# A minibinder against a PX domain protein from Parabasalia

An exposed isoleucine marks this site on the target, a PX domain containing protein from Parabasalia. It sits beside an arginine and near a run of acidic side chains, and both helices of a 72-residue minibinder close around it. Every structure and binding effect described here is computed, not measured.

Target sequence: MSVEASVQNEIKEKQLAGCPSENKLSIVITGHRDDATTKATFYNFVATRIVNGVEKSSQTSYRYSQLLEFNEKLIYNYGAIRLLRVFPPKKFVGNRDGDFVVLRRDAIQEWATELCLDEEVCEDKDVLEFFKLTE

Starting binder: SSLAGLSPAERRAVRRERRKEKRKILRPIENILDGLINYILRHFPGSEEADRIIKEAGAEYKAFRRAFLAQD

The predicted pose of the binder on its target:
């Protein structure tokens, strides 16, 4: 088992253990890729929903702007104080040697964890649909 | 309050209902905090310090909220 897979599993276990709902939610970033066509970084997610012991999983991929737009919808519905403002600014004038992508990925993972730990957000139908966990 | 004598399903239902009541208590507080956040963001656009303060306050509030809702 790789170090990255072990870290991903620890994040998943923390999310499932900390989820306050009867139905559990986990959203873990498994990687990222640079898309040659769009020139954007896409973040890959594995999401898991457990309802009455029955597990459903999905894989999705989103770029920063899609995640930001979705989070704005959540803030509209739930308010700002409950949702973590975890994304780095769109404009970045610091180190260009790849550290920005890692910092942004870590911030997005923190954001996804907060969705799992909120008792209303983790059951939100828009969240479940966005991560392809409906049905 | 006592959960003794309730089935697991009945205990879950009671805790769910108590959390609903606790959320009603928190709603006015959250509305005030959201108003302060919106004020800060409008008057200090692009400020890294304002963003940091909002993130820190949010983390503290969420930890409190989680503990408050889990309380029996």
């Amino acid at each position: 088992m790789s170090v990255e897979a072990s870290v991903q599993n620890e994040i998943k276990e923390k999310q499932l253990a900390g989820c306050p709902s009867e139905n559990k939610l986990s959203i873990v970033i498994t990687g990222h890729r640079d898309d040659a066509t769009t020139k954007a970084t896409f973040y890959n997610f594995v999401a898991t929903r457990i309802v009455n012991g029955v597990e459903k999983s999905s894989q999705t991929s989103y770029r920063y702007s899609q995640l930001l737009e979705f989070n704005e919808k959540l803030i509209y519905n739930y308010g700002a104080i409950r949702l973590l403002r975890v994304f780095p600014p769109k404009k970045f004038v610091g180190n260009r040697d790849g550290d920005f992508v890692v910092l942004r990925r870590d911030a997005i993972q923190e954001w996804a964890t907060e969705l799992c730990l909120d008792e209303e957000v983790c059951e939100d139908k828009d969240v479940l649909e966005f991560f392809k966990l409906t049905e | 309050s006592s959960l003794a004598g309730l089935s697991p399903a009945e205990r879950r239902a009671v805790r769910r209902e108590r959390r609903k009541e606790k959320r009603k208590i928190l709603r006015p507080i959250e509305n005030i905090l959201d108003g302060l956040i919106n004020y800060i963001l409008r008057h200090f656009p692009g400020s890294e310090e304002a963003d940091r303060i909002i993130k820190e306050a949010g983390a503290e509030y969420k930890a409190f909220r989680r503990a408050f809702l889990a309380q029996d």

The isoleucine is the target's Ile81, surrounded by the binder's Glu30, Leu33, Ile37 and Tyr61. Basic binder residues reach toward the target's Glu114, Asp118, Glu119 and Glu120. Each design makes changes to the incumbent, the best binder so far, which at first is the starting sequence.

## 1. Position 33

In simulations of the complex, the design with proline in place of Leu33 binds far less favorably than the incumbent. The leucine, on the first helix, rests against the target's Ile81, and with proline no reliable pose emerges. Proline probably both costs that contact and distorts the helix. Leucine stays.

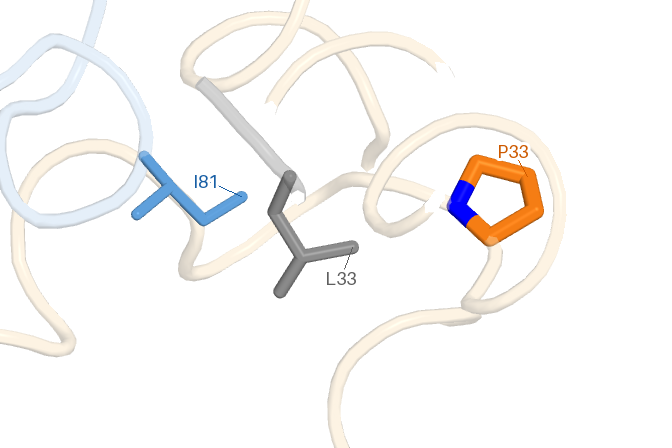
Proline in place of Leu33, laid onto the earlier pose near target Ile81, with the old side chain gray, the new one orange and the target blue. Throughout, dashed lines are the polar contacts of just the one model drawn; the description keeps to bonds found in a majority of the models.

## 2. Position 65

With histidine in place of Arg65, the binder is predicted to grip the target much worse. This second-helix arginine lies against the target's Arg82, despite their like charge, and forms salt bridges with its Asp118, Glu119 and Glu120. The variant cannot be placed confidently, plausibly because histidine is short and mostly neutral. Arginine stays.

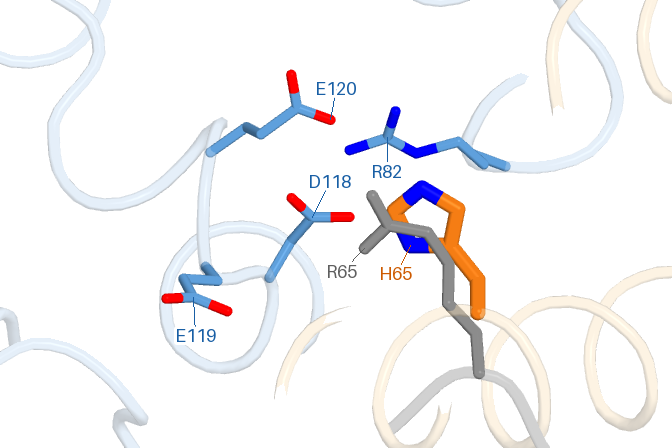
Histidine in place of Arg65, with target Arg82, Asp118, Glu119 and Glu120.

## 3. Position 62

Predicted binding with histidine in place of Lys62 is reduced. The lysine, on the second helix, runs along the target's Arg82 and pairs with its Glu114. Histidine only grazes those residues and the target's Arg85, so the lost salt bridge and looser packing are the likely cost. The change is dropped.

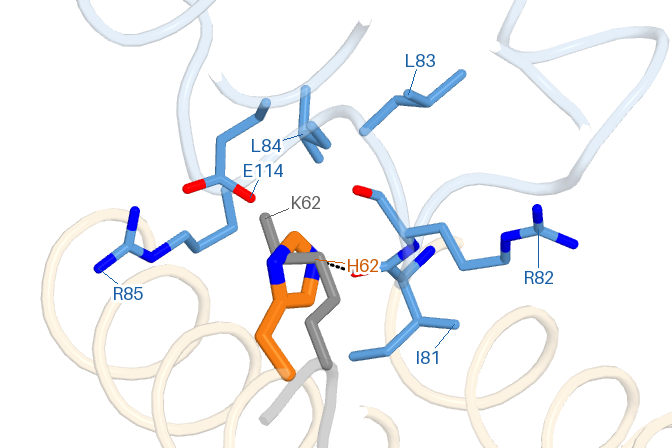
Histidine in place of Lys62, with target Arg82, Arg85 and Glu114.

## 4. Positions 33, 62 and 65

Modelled with serine in place of Leu33, arginine in place of Lys62 and lysine in place of Arg65, the design binds far less favorably. It has no dependable pose, and no single change can be blamed. Serine would cover the target's Ile81 poorly, while lysine keeps the charge at 65 but lacks arginine's broad hydrogen-bonding head. The incumbent stands.

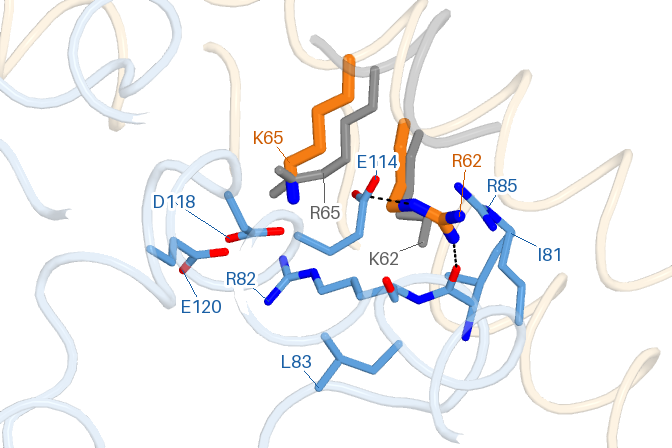
Arginine in place of Lys62 and lysine in place of Arg65, with target Arg82, Glu114, Asp118 and Glu120.

## 5. Positions 12, 19 and 23

With tyrosines in place of Arg12 and Arg19, and lysine in place of Arg23, the expected grip is much weaker. Along the incumbent's first helix, Arg12 meets the target's Glu22, Arg19 brushes its Pro20, and Arg23 bridges its Glu119 and Glu120. Losing positive charge near these acids may matter, but the pose is too uncertain to say. All three arginines stay.

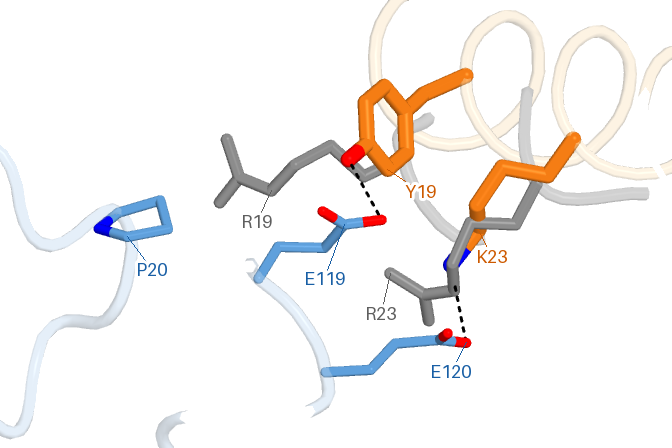
Lysine in place of Arg23 and tyrosine in place of Arg19, with target Pro20, Glu119 and Glu120.

## 6. Positions 4, 55 and 62

With glutamates in place of Ala4 and Lys55, and arginine in place of Lys62, computed binding improves. Arg62 keeps the salt bridge to the target's Glu114, packs against that residue and Arg82, and adds hydrogen bonds to the target backbone at Ile81 and Leu83. Position 55 gives up its salt bridge to the target's Glu110 and just reaches its Val86, while position 4, in a loop, makes no lasting contact either way.

Elsewhere, binder Asp34 and Glu48 gain packing against target Ile81 and Lys91, respectively. Arginine's backbone bonds are an attractive explanation, although the changes are not separated. This design becomes the incumbent, carrying all three forward.

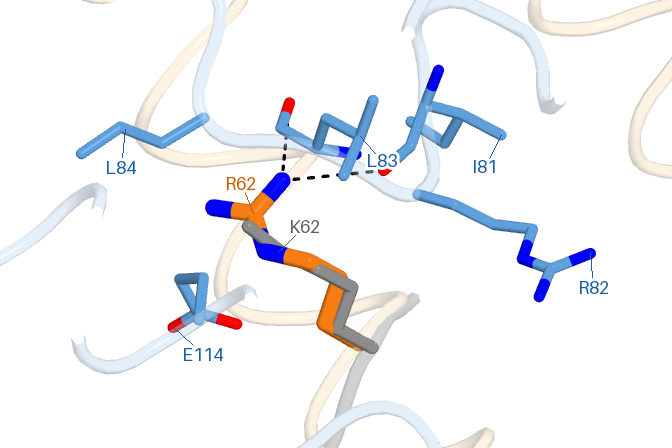
Arginine in place of Lys62, with target Ile81, Arg82, Leu83 and Glu114.

## 7. Position 58

In the simulated complex, tyrosine in place of Gly58 makes binding far less favorable. The glycine, on the second helix, lies just within reach of the target's Ile81. The variant finds no convincing pose, suggesting that this close approach leaves no room for a ring. Glycine stays.

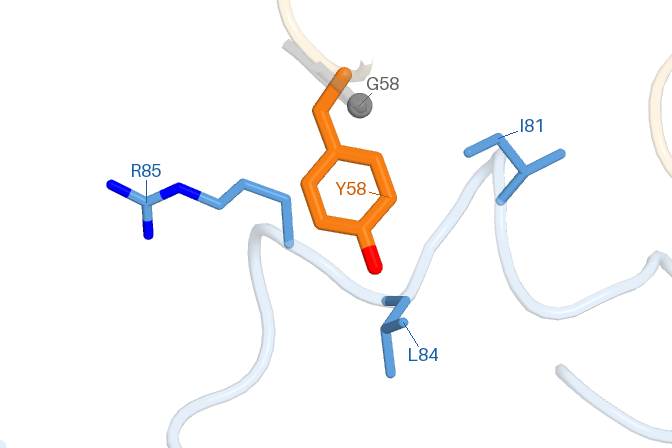
Tyrosine in place of Gly58, with target Ile81, Leu84 and Arg85.

## 8. Positions 16, 55 and 69

With asparagine in place of Arg16, tyrosine in place of Glu55 and arginine in place of Leu69, the binder is predicted to hold much more weakly. Yet Tyr55 packs against the target's Leu84, Pro89 and Phe92 and hydrogen-bonds to its Glu110, and Arg69 keeps leucine's contact with target Glu119 while adding Pro20.

Against this, position 16 loses a faint contact with target Glu22, and binder Arg23 loses its salt bridge to target Glu119, perhaps through competition from Arg69. The contacts do not readily explain so large a drop. None of the changes is kept.

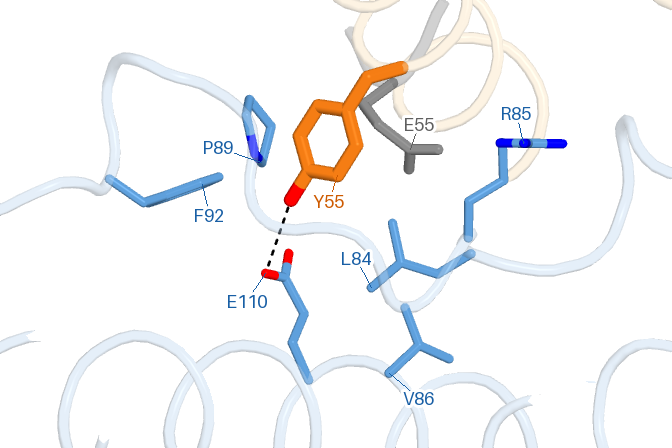
Tyrosine in place of Glu55, with target Leu84, Pro89, Phe92 and Glu110.

## 9. Position 41

Predicted binding with methionine in place of Leu41 is essentially unchanged. Either side chain reaches from the first helix to the target's Arg85, as one might expect of similar hydrophobic residues. Binder Arg27 moves near the like-charged target Arg82, and binder Asp34 loses its packing against target Ile81, without evident net cost. The incumbent keeps leucine.

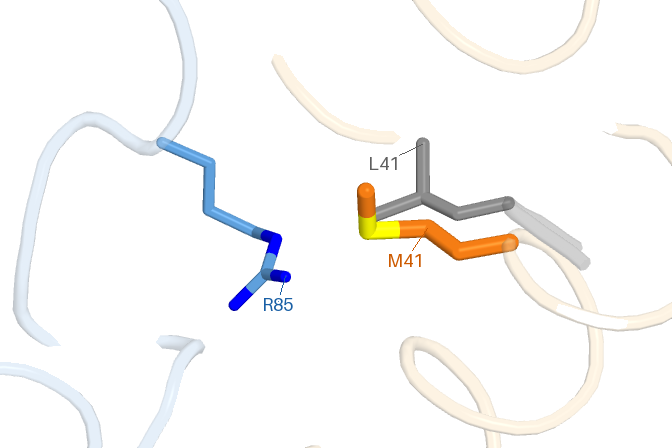
Methionine in place of Leu41, with target Arg85.

## 10. Position 65

In simulation, the design with glutamate in place of Arg65 binds far less favorably. No trustworthy pose results, but the reversed charge would face the target's Asp118, Glu119 and Glu120, presumably turning salt bridges into repulsion. Together with the histidine result, this suggests that the acidic cluster matters more here than the target's neighboring Arg82. Arg65 stays.

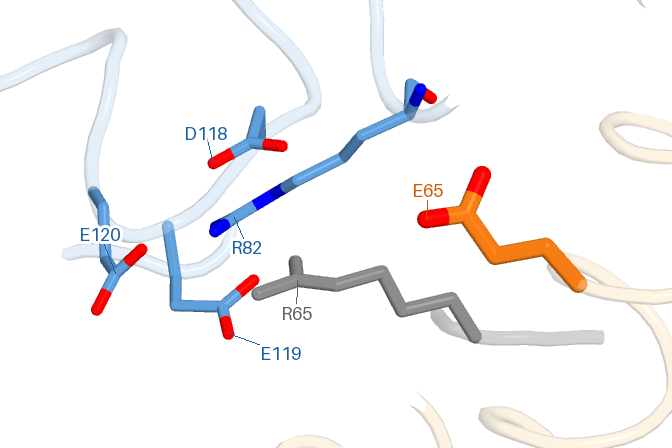
Glutamate in place of Arg65, with target Arg82, Asp118, Glu119 and Glu120.

## 11. Positions 23, 50 and 55

With leucine in place of Arg23, glycine in place of Ala50 and aspartate in place of Glu55, the modelled grip is much worse. Leucine still touches the target's Glu120 but cannot form arginine's salt bridges to it and Glu119, although binder Arg19 now pairs with the latter. Asp55 loses the light touch on target Val86, binder Glu48 leaves target Lys91, and binder Arg27 approaches target Arg82.

Position 50 has no stable contact before or after, but glycine may loosen the second helix. Lost charge pairing and a less stable helix could both contribute. The incumbent stands.

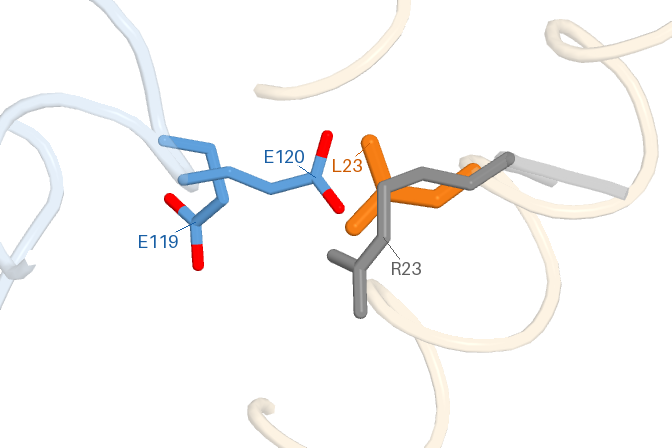
Leucine in place of Arg23, with target Glu119 and Glu120.

## 12. Position 66

Computed binding with asparagine in place of Arg66 falls sharply. The arginine, on the second helix, pairs with the target's Glu114 and lies against its Leu117. Short, neutral asparagine can probably do neither job, and the variant has no well-defined pose. Arginine stays.

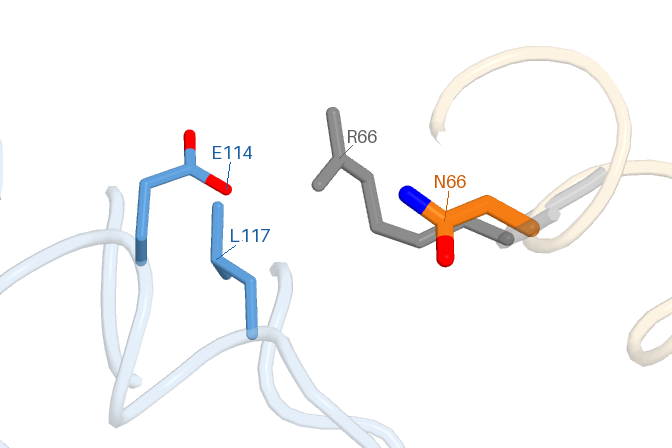
Asparagine in place of Arg66, with target Glu114 and Leu117.

## 13. Positions 30, 41 and 55

Simulated with arginine in place of Glu30, phenylalanine in place of Leu41 and proline in place of Glu55, the design binds far less favorably. In the incumbent, Glu30 lies against the target's Ile81 and Arg82, Leu41 meets its Arg85, and Glu55 skims its Val86. Charge repulsion at 30, crowding at 41 or a helix kinked at 55 could each be responsible, and there is no reliable pose to inspect. All three changes are dropped.

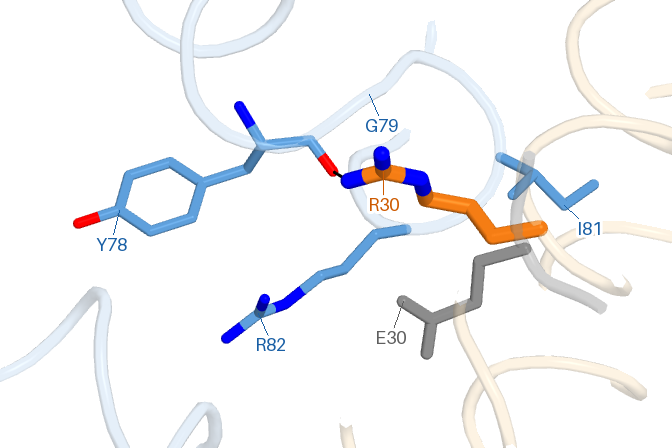
Arginine in place of Glu30, with target Tyr78, Gly79, Ile81 and Arg82.

## 14. Position 62

With histidine in place of Arg62, the binder is expected to grip much worse. The variant cannot be positioned with confidence. Histidine likely lacks the reach and charge to link the target's Glu114 with its backbone at Ile81 and Leu83, consistent with its poorer showing against lysine in design 3. Arginine stays.

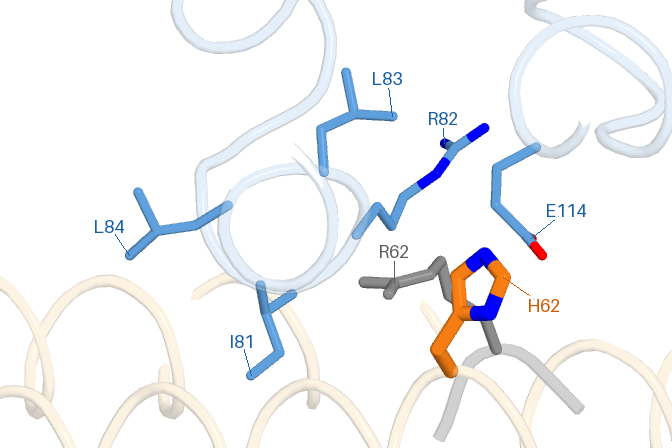
Histidine in place of Arg62, with target Ile81, Arg82, Leu83 and Glu114.

## 15. Position 49

Predicted binding with leucine in place of Glu49 is about the same. Neither side chain, early in the second helix, makes a persistent target contact. The neighboring Glu48 loses its packing against the target's Lys91, which suggests that this contact contributes little. The incumbent keeps glutamate.

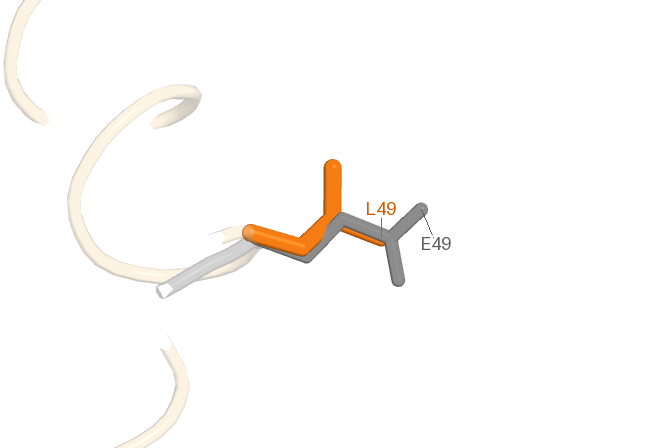
Leucine in place of Glu49, with no target residue close enough to draw.

## 16. Position 38

In the modelled complex, the design with phenylalanine in place of Asn38 binds more favorably. The asparagine, on the first helix, has no regular partner, whereas the ring settles on the target's Ala80, plausibly extending the hydrophobic contact around its Ile81.

Binder Glu55 also gains packing and a salt bridge with the target's Arg85, although that arginine now lies near the like-charged binder Arg62, and binder Asp34 loses its packing against target Ile81. Part of the benefit may therefore be indirect. Phe38 is carried into the new incumbent.

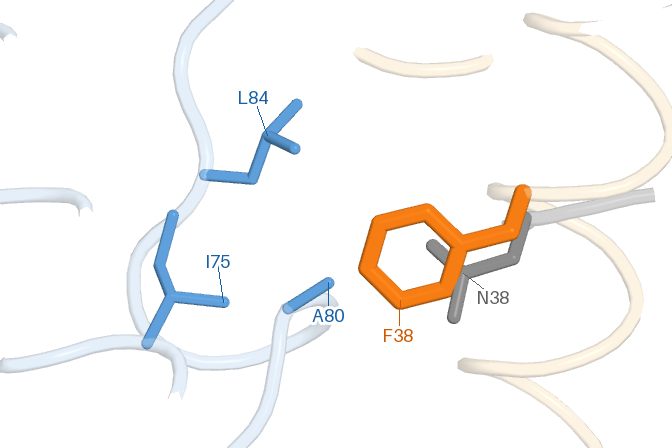
Phenylalanine in place of Asn38, with target Ile75, Ala80 and Leu84.

## 17. Positions 30, 62 and 65

With leucine in place of Glu30, lysine in place of Arg62 and proline in place of Arg65, the predicted grip is far weaker. All three original residues lie against the target's Arg82, and the variant yields no credible pose. Proline would remove the salt bridges to target Asp118 and Glu120 and could disrupt the helix, but its share of the loss is not isolated. The incumbent stands.

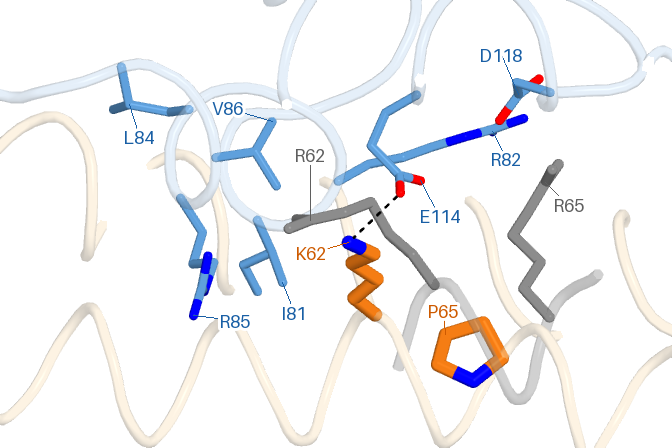
Lysine in place of Arg62 and proline in place of Arg65, with target Ile81, Arg82, Glu114 and Asp118.

## The best design and what the target favors

Design 16 ranks highest, with far better predicted binding than the start and a confidently modelled interface. It carries glutamates in place of Ala4 and Lys55, phenylalanine in place of Asn38 and arginine in place of Lys62.

Final binder: SSLEGLSPAERRAVRRERRKEKRKILRPIENILDGLIFYILRHFPGSEEADRIIEEAGAEYRAFRRAFLAQD

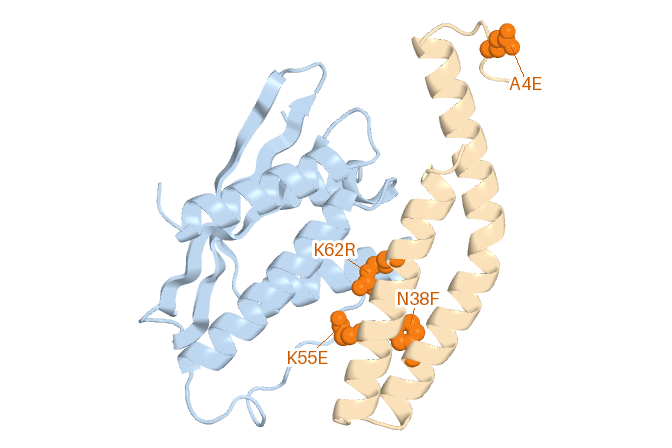
The whole final complex, with the target pale blue, the binder pale orange and the side chains that differ from the start as orange spheres.

The predictions favor hydrophobic cover over the target's Ala80 and Ile81, with leucine at binder position 33, phenylalanine at 38 and glycine leaving room at 58. The binder's Glu30, Ile37 and Tyr61 complete this patch and Asp34 hydrogen-bonds to the target backbone, although none of these is changed on its own.

They also favor long, positive side chains facing the target's acids: binder Arg62 and Arg66 at Glu114, and Arg65 at Asp118 and Glu120. Binder Arg23 appears to serve target Glu119 and Glu120 similarly, though that evidence comes from combined changes. There is some freedom at the margins, with methionine tolerated at binder position 41 and leucine at 49.

The predictions argue against proline within the binder's helices, a bulky ring at 58, and short, neutral or acidic replacements for the arginines that face the acidic patch.